# Changing a minibinder for an ArsR-type helix-turn-helix protein

The target is an HTH arsR-type domain-containing protein, possibly a single domain of it. The site considered here is mostly helical, with a mix of hydrophobic and polar side chains. A computational model supplies every structure and every shift in binding, so nothing below is measured.

Target sequence: MTKCDDFFRALSDETRQSILKMLERGQMCVCEIVRAFDVSQPTISHHLDILKRAGLIESERKGQNIYYSLNKNWFKECCCDFLSMFECCLDMVKTDKVAEKAKKIKQTARRTKKG

Starting minibinder, 88 residues: SSFRKLLSMIFSILAELKESKGEDAREKLQKDIKELAEEAEKLDDEDSKMIKEELEAAEKGPPEDSMRALKILFYKMMSKFFSSDDDQ

Modelled complex:
């Protein structure tokens, strides 16, 4: 039931951190990720499994390939959950939430650009 | 590089703290803070200077300051992790 238990362990490896940064730009297949690192494909697949089990990435089959993408909402939820466990950090969580809401309102009020 | 290694150490410490509570966790945290500070001393990057200052303050302070330092570092590290994007 604890959804964020593996969150910190999944992020404690440099290669997994780099994979997550790459996925911020868009989904990638295993071969694209392997090409970015000087490690074997089985090693990359192991890292992807760890990240997927922690909920940080999702997989989708597109044709004959499996693509991985970052679960940004889950990542944000786990960060906020950790910070809220410590009362002295609750103000930081509240401020970020208010700033996020204000950003959405400002974006909408600014203009409705066709997009 | 060196920043990513410190990140890995911090996340590893936080994972252990989530698993362990009580007196053993406190002693482990103090040892981990010392190791983190020693590793940070090997870095001459501008980005690591803020981390060195927070760890030095935590090392000198009481055990409760270690938790505060970890929270601040966690917040700073997550901000840097996302803001070091090439959004530009």
């Amino acid at each position: 039931m604890t959804k964020c238990d593996d969150f910190f362990r999944a992020l404690s490896d440099e290669t997994r951190q780099s994979i997550l940064k790459m996925l911020e730009r868009g989904q990638m297949c295993v071969c694209e990720i392997v090409r970015a690192f000087d490690v074997s494909q089985p090693t990359i697949s192991h890292h992807l499994d760890i990240l997927k089990r922690a909920g940080l990435i999702e997989s989708e089959r597109k044709g004959q390939n499996i693509y991985y993408s970052l679960n940004k909402n889950w990542f944000k939820e786990c960060c906020c959950d950790f910070l809220s466990m410590f009362e002295c950090c609750l103000d930081m969580v509240k401020t970020d939430k208010v700033a996020e809401k204000a950003k959405k309102i400002k974006q909408t009020a600014r203009r409705t650009k066709k997009g | 590089s060196s920043f990513r290694k410190l990140l890995s150490m911090i996340f590893s410490i936080l994972a252990e703290l989530k698993e362990s509570k009580g007196e053993d966790a406190r002693e482990k945290l103090q040892k981990d803070i010392k190791e983190l500070a020693e590793e940070a001393e090997k870095l001459d990057d501008e980005d690591s200077k803020m981390i060195k200052e927070e760890l030095e303050a935590a090392e000198k302070g009481p055990p409760e300051d270690s938790m505060r330092a970890l929270k601040i570092l966690f917040y700073k590290m997550m901000s840097k992790f996302f803001s070091s994007d090439d959004d530009q």

## Design 1: position 18

The change is K to Y at position 18, in the binder's first helix. The starting design has no reliable placement on the target, so K18 has no contacts to describe.

Predicted binding is stronger, and Y18 is kept. It lies against target C4, D5, F8, D81 and F82, hydrogen bonding to D81 and the F82 backbone. Tyrosine probably suits this mixed patch because it offers both a broad ring and a polar tip.

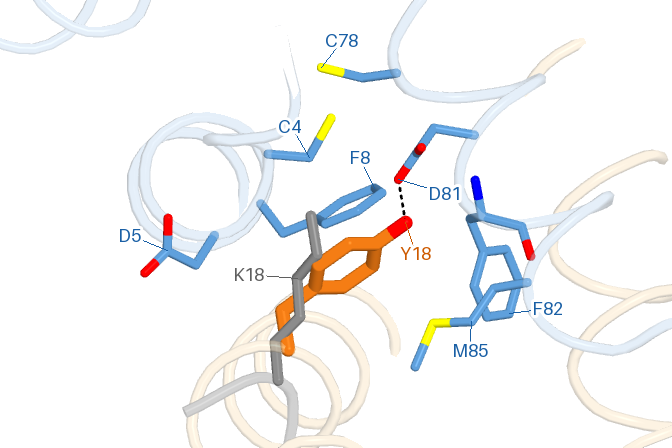
K to Y at position 18 beside target F8, D81 and F82, with the old side chain gray, the new one orange and the target's residues blue. The close-ups each come from a single predicted structure, whose polar contacts are dashed; some don't hold up in repeat predictions, and the text doesn't count them.

## Design 2: position 14

One turn away comes L to V at position 14, where the leucine rests on target F8 and F82.

Computed binding goes up, so V14 carries forward. Valine touches the same rings, and the contacts alone don't explain the gain. A shorter side chain may let the helix sit more comfortably against them.

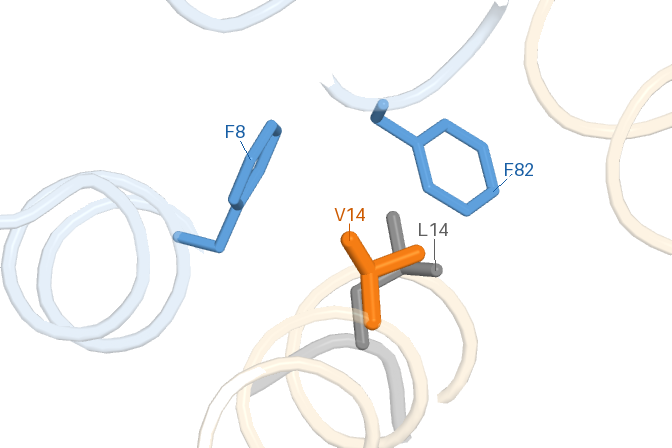
L to V at position 14, with target F8 and F82.

## Design 3: positions 4, 11 and 82

This design combines R to A at position 4, F to I at position 11 and F to Y at position 82. Binder R4 touches target E14 and hydrogen bonds to S18, while binder F11 covers target F8, L11, S12 and Q17. Binder F82, in helix 4, only grazes target L20, K21 and E24.

The combination comes out far behind in the prediction and is dropped. No dependable binding arrangement remains. Losing the arginine's hydrogen bond or the ring at 11 could matter, but the changes can't be separated.

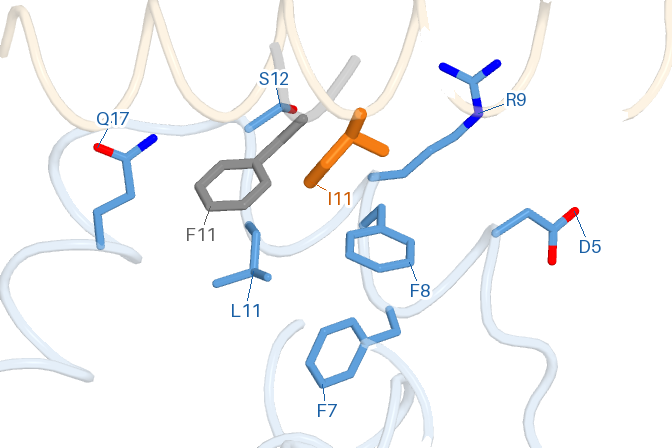
F to I at position 11, overlaid on the earlier pose near target F8, L11, S12 and Q17.

## Design 4: position 74

In helix 4, the change is F to M at position 74. The ring sits against target F8, C79, F82 and L83.

The modelled interaction gets weaker, and F74 stays. Methionine reaches target F8, F82 and L83 but misses C79, and binder F11 loses touch with target Q17. In this setting, the slimmer side chain seems to fill the space less well.

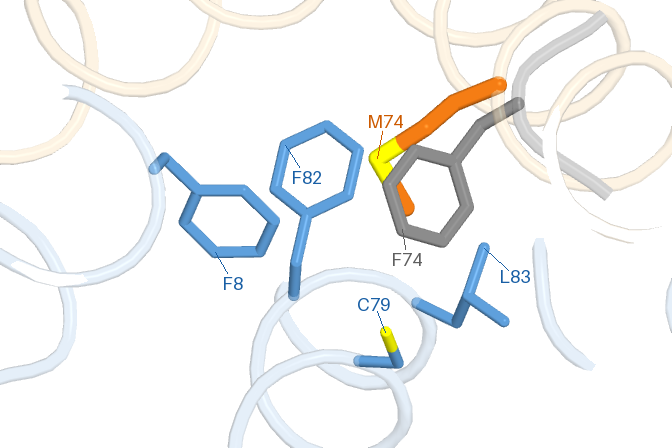
F to M at position 74, with target F8, C79, F82 and L83.

## Design 5: positions 15, 16 and 17

Neighbours in helix 1 change together: A to D at position 15, E to L at position 16 and L to M at position 17. Binder A15 nestles against target F8 and R9. Binder E16 brushes target R9, and binder L17 brushes target F82.

Predicted binding is much weaker, with no settled pose, and the set is discarded. Pressing a charged aspartate against target F8 is a plausible cause, though it isn't tested alone.

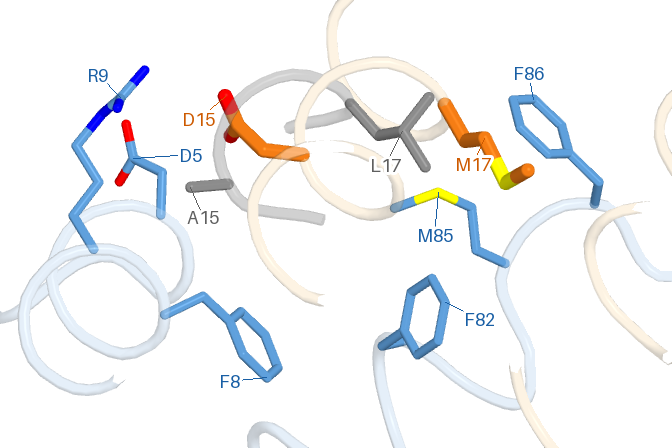
A to D at position 15 and L to M at position 17, overlaid on the earlier pose near target F8, R9 and F82.

## Design 6: position 82

Here the change is F to E at position 82, replacing the binder ring that skims target L20, K21 and E24.

This is predicted to weaken binding, so the phenylalanine stays. Binder E82 makes a backbone hydrogen bond to target K21, but no salt bridge. The acid gives up hydrophobic surface and may be unwelcome near target E24.

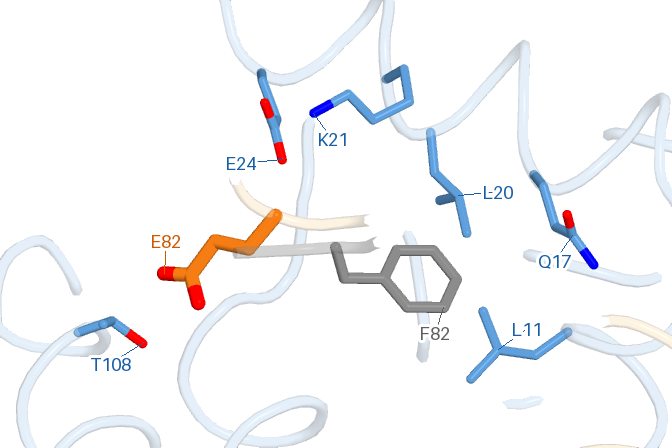
F to E at position 82, with target L20, K21 and E24.

## Design 7: positions 14, 68 and 86

The changes are V to L at position 14, R to W at position 68 and D to Q at position 86. Binder V14 contacts target F8 and F82. Neither R68 in helix 4 nor D86 in a loop holds a lasting contact.

Computed binding goes down sharply, and none is kept. Binder W68 reaches target C88, C89 and I105, L14 touches the usual rings, and Q86 stays free. However, binder Y18 loses its hydrogen bonds and binder F11 loses target Q17. Undoing design 2 probably contributes, and the new tryptophan contacts may come with a shifted binder.

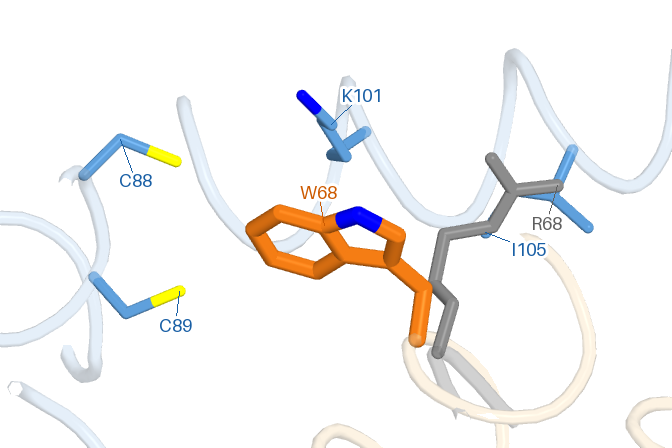
R to W at position 68 near target C88, C89 and I105, with the old binder overlaid on the new pose.

## Design 8: position 14

Next is V to W at position 14, again facing target F8 and F82.

It falls far behind the best design so far in the prediction, and V14 stays. The model finds no convincing placement. With valine ahead of leucine and tryptophan faring so poorly, space here looks limited.

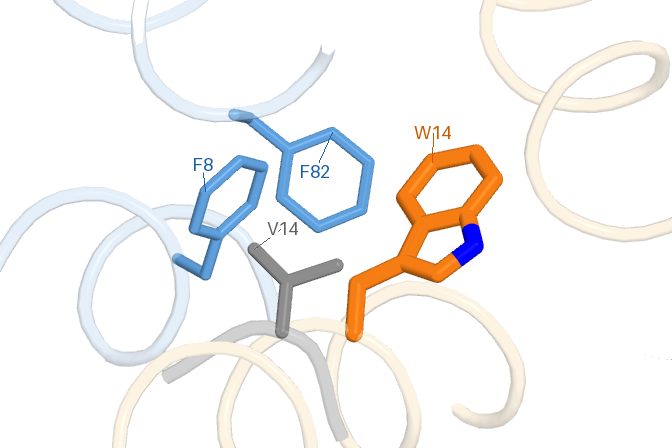
V to W at position 14, with target F8 and F82.

## Design 9: position 8

The change is S to L at position 8, in helix 1. The serine sits against target S12 and hydrogen bonds to its backbone and to Q17.

The modelled interaction gets much weaker, so S8 is retained. Leucine touches target S12, D13, E14 and Q17 without those hydrogen bonds. It is probably too bulky for this close, polar spot.

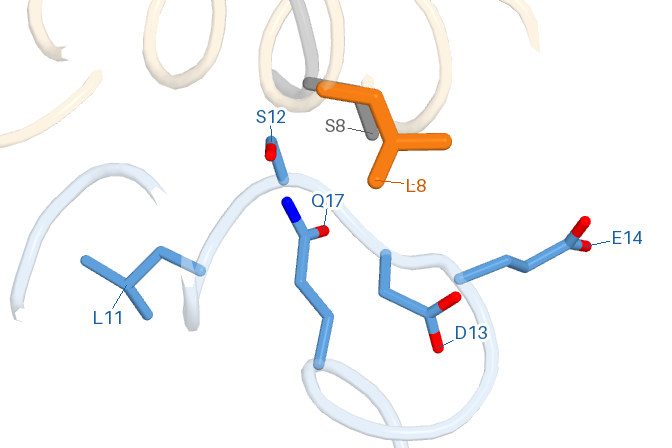
S to L at position 8, with target S12, D13, E14 and Q17.

## Design 10: position 72

Helix 4 takes I to L at position 72, where the isoleucine has no consistent target contact.

Predicted binding is about the same, and I72 stays. Leucine doesn't engage the target either, which fits a neutral swap, although binder F74 loses contact with target L83.

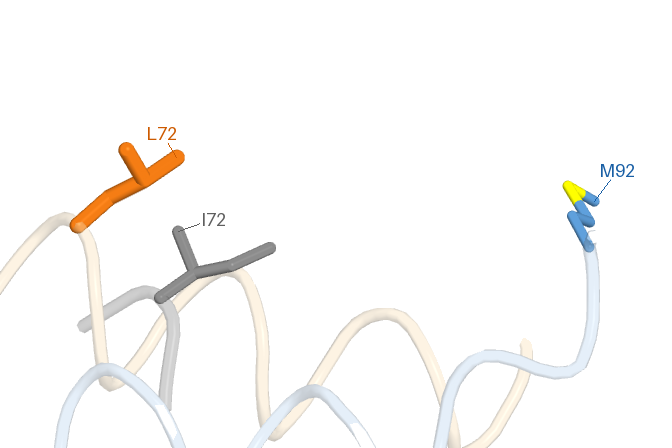
I to L at position 72, with target M92.

## Design 11: position 11

This design makes the change F to M at position 11. The ring lies across target F8, L11, S12 and Q17.

It comes out ahead in the prediction and becomes the best design so far. Binder M11 touches target L11 and S12, and binder M78 now reaches target L11 too. The flexible methionine may leave room for helix 4 to settle closer.

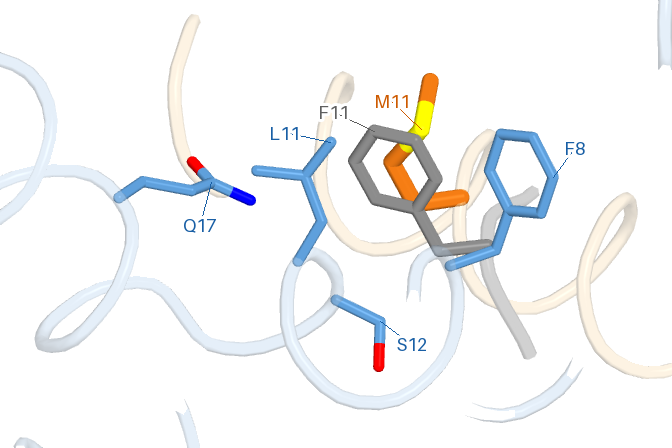
F to M at position 11, with target F8, L11, S12 and Q17.

## Design 12: position 64

A charge is reversed in helix 4, E to K at position 64. The glutamate has no regular partner on the target.

Computed binding is essentially unchanged, and E64 remains. The lysine also finds no partner, probably explaining why the charge matters little. New contacts from binder Y18 to target M1 and binder Y75 to target L83 bring no clear benefit.

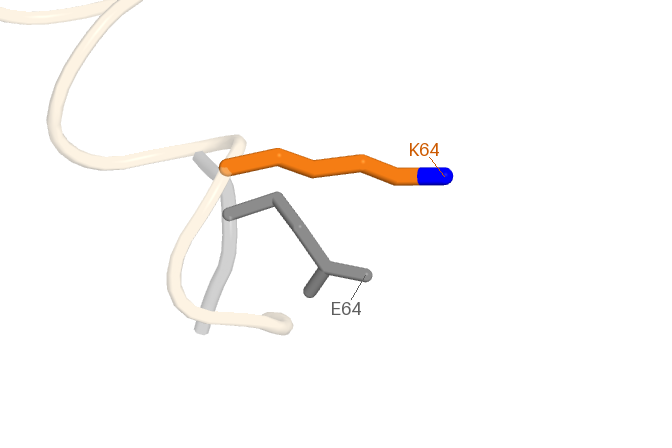
E to K at position 64, with the old binder overlaid on the new pose and no target residue near enough to draw.

## Design 13: position 8

The change is S to V at position 8, replacing the serine that hydrogen bonds to target Q17 and the S12 backbone.

Predicted binding is far weaker, and valine is not adopted. The binder no longer docks reliably. As with leucine, a branched hydrophobic side chain seems to crowd this spot.

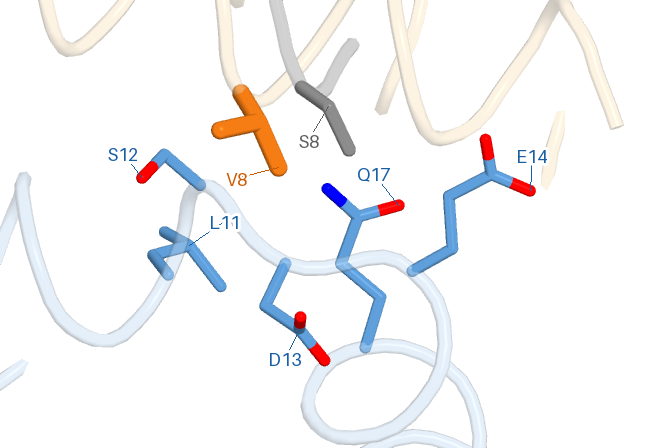
S to V at position 8, overlaid on the earlier pose near target S12 and Q17.

## Design 14: positions 11, 67 and 82

This design joins M to Q at position 11, M to T at position 67 and F to L at position 82. Binder M11 contacts target L11 and S12, and binder M67, in helix 4, contacts target F86. Binder F82 by now rests on target E24 and F75.

Together they are predicted to weaken binding greatly and are set aside. No trustworthy pose emerges. Each change trims hydrophobic surface at a contact, so the losses may add up.

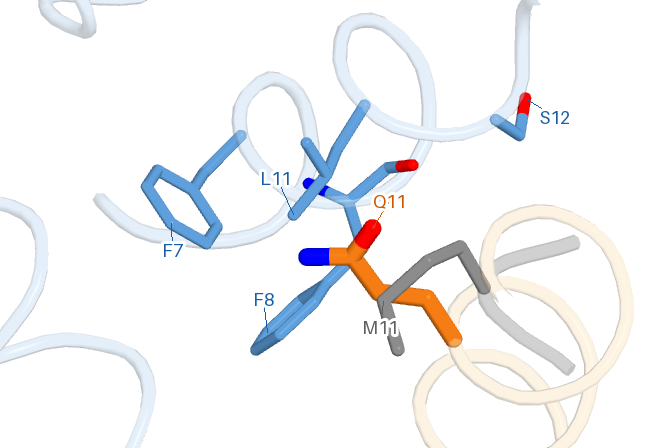
M to Q at position 11, overlaid on the earlier pose near target F8, L11 and S12.

## Design 15: positions 8, 67 and 74

The changes are S to G at position 8, M to I at position 67 and F to M at position 74. Binder S8 hydrogen bonds to target S12 and Q17, binder M67 touches target F86, and binder F74 meets target F8, C79, F82 and L83.

The modelled interaction gets stronger, and all three carry forward. Binder G8 only skims target L11, S12 and Q17, I67 keeps F86, and M74 contacts C79, F82 and L83. Binder R4 gains a backbone hydrogen bond to target Q17, and binder L17 settles on target F82.

Glycine may let helix 1 approach more closely, which would make size more important than hydrogen bonding at position 8. Still, no single change can take the credit. M74 came out behind in design 4, so either its surroundings now suit it or the other changes outweigh its cost.

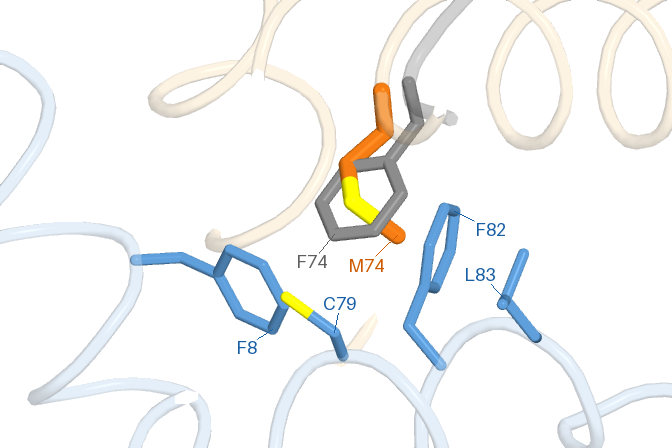
F to M at position 74, with target F8, C79, F82 and L83.

## Design 16: positions 2, 71 and 81

Here S to K at position 2 accompanies K to S at position 71 and F to L at position 81. Binder S2 has no stable contact. In helix 4, K71 lies along target F82, L83 and C89 and hydrogen bonds to the L83 backbone. Binder F81 covers target Q17, L20 and K21, with a backbone hydrogen bond to K21.

Computed binding goes down, and the changes are dropped. Binder K2 stays free, S71 touches only target L83, and L81 keeps just the backbone hydrogen bond. Binder Y18 also loses its bond to target F82, and binder M74 loses target L83. Binder E64 and R68 pick up target C88, and R68 forms a salt bridge with target D91, but these apparently can't offset the lost packing.

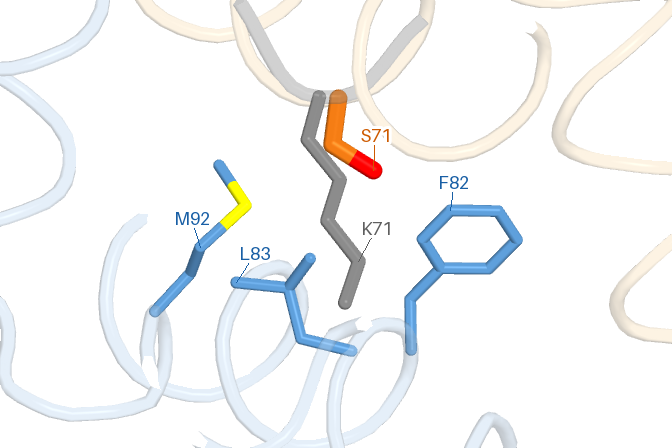
K to S at position 71 near target F82, L83 and M92, with the old binder overlaid on the new pose.

## Design 17: position 18

The change is Y to H at position 18. The tyrosine contacts target C4, D5, F8, D81, F82 and M85, hydrogen bonding to D81 and the F82 backbone.

This comes out far behind in the prediction, so Y18 stays. Histidine hydrogen bonds to target D5 and D81 but packs only against F8. Binder L17 loses target F82, while binder K71 gains target F86. Polar bonds alone seem unable to replace the larger ring's coverage.

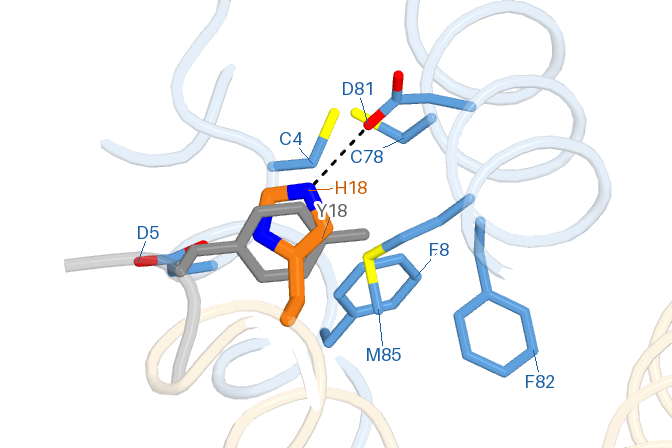
Y to H at position 18, with target D5, F8, D81 and F82.

## What this target wants from a binder

Design 15 is the best overall, with a confidently modelled interface and much stronger predicted binding than the start. It carries G8, M11, V14, Y18, I67 and M74.

Final sequence: SSFRKLLGMIMSIVAELYESKGEDAREKLQKDIKELAEEAEKLDDEDSKMIKEELEAAEKGPPEDSIRALKILMYKMMSKFFSSDDDQ

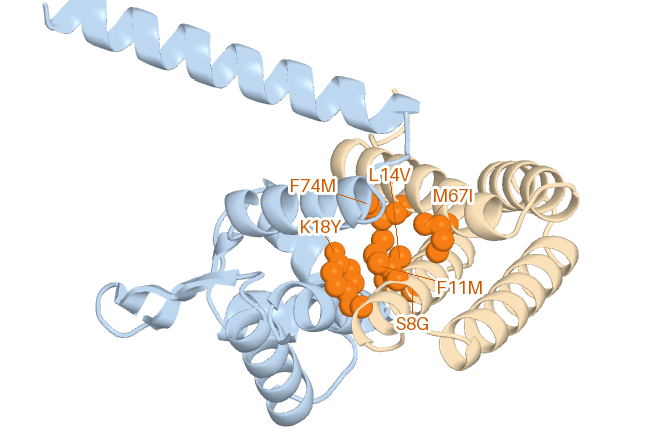
The final complex, with the target pale blue, the binder pale orange and side chains that differ from the start as orange spheres.

The predictions favor binder helices 1 and 4 closing around a hydrophobic patch that includes target F8, L11, F82 and L83. On helix 1, the best-supported choices are tyrosine at 18 for packing and hydrogen bonding, compact valine at 14, flexible methionine at 11, and a tiny residue at 8. At the edges, binder R4 hydrogen bonds to target Q17 and S18, and binder E19 pairs with target R9, though it also sits near the like charge of D5.

On helix 4, the favored design has hydrophobic side chains at 67, 74, 78, 81 and 82, plus a long lysine at 71. Much of that evidence comes from contacts or grouped changes, and the choice at 74 may depend on its neighbours.

The predictions argue against bulk at binder positions 8 and 14, histidine at 18 and glutamate at 82, while the swaps at 64 and 72 make little difference. They favor preserving a close fit at the central patch over adding contacts around its rim.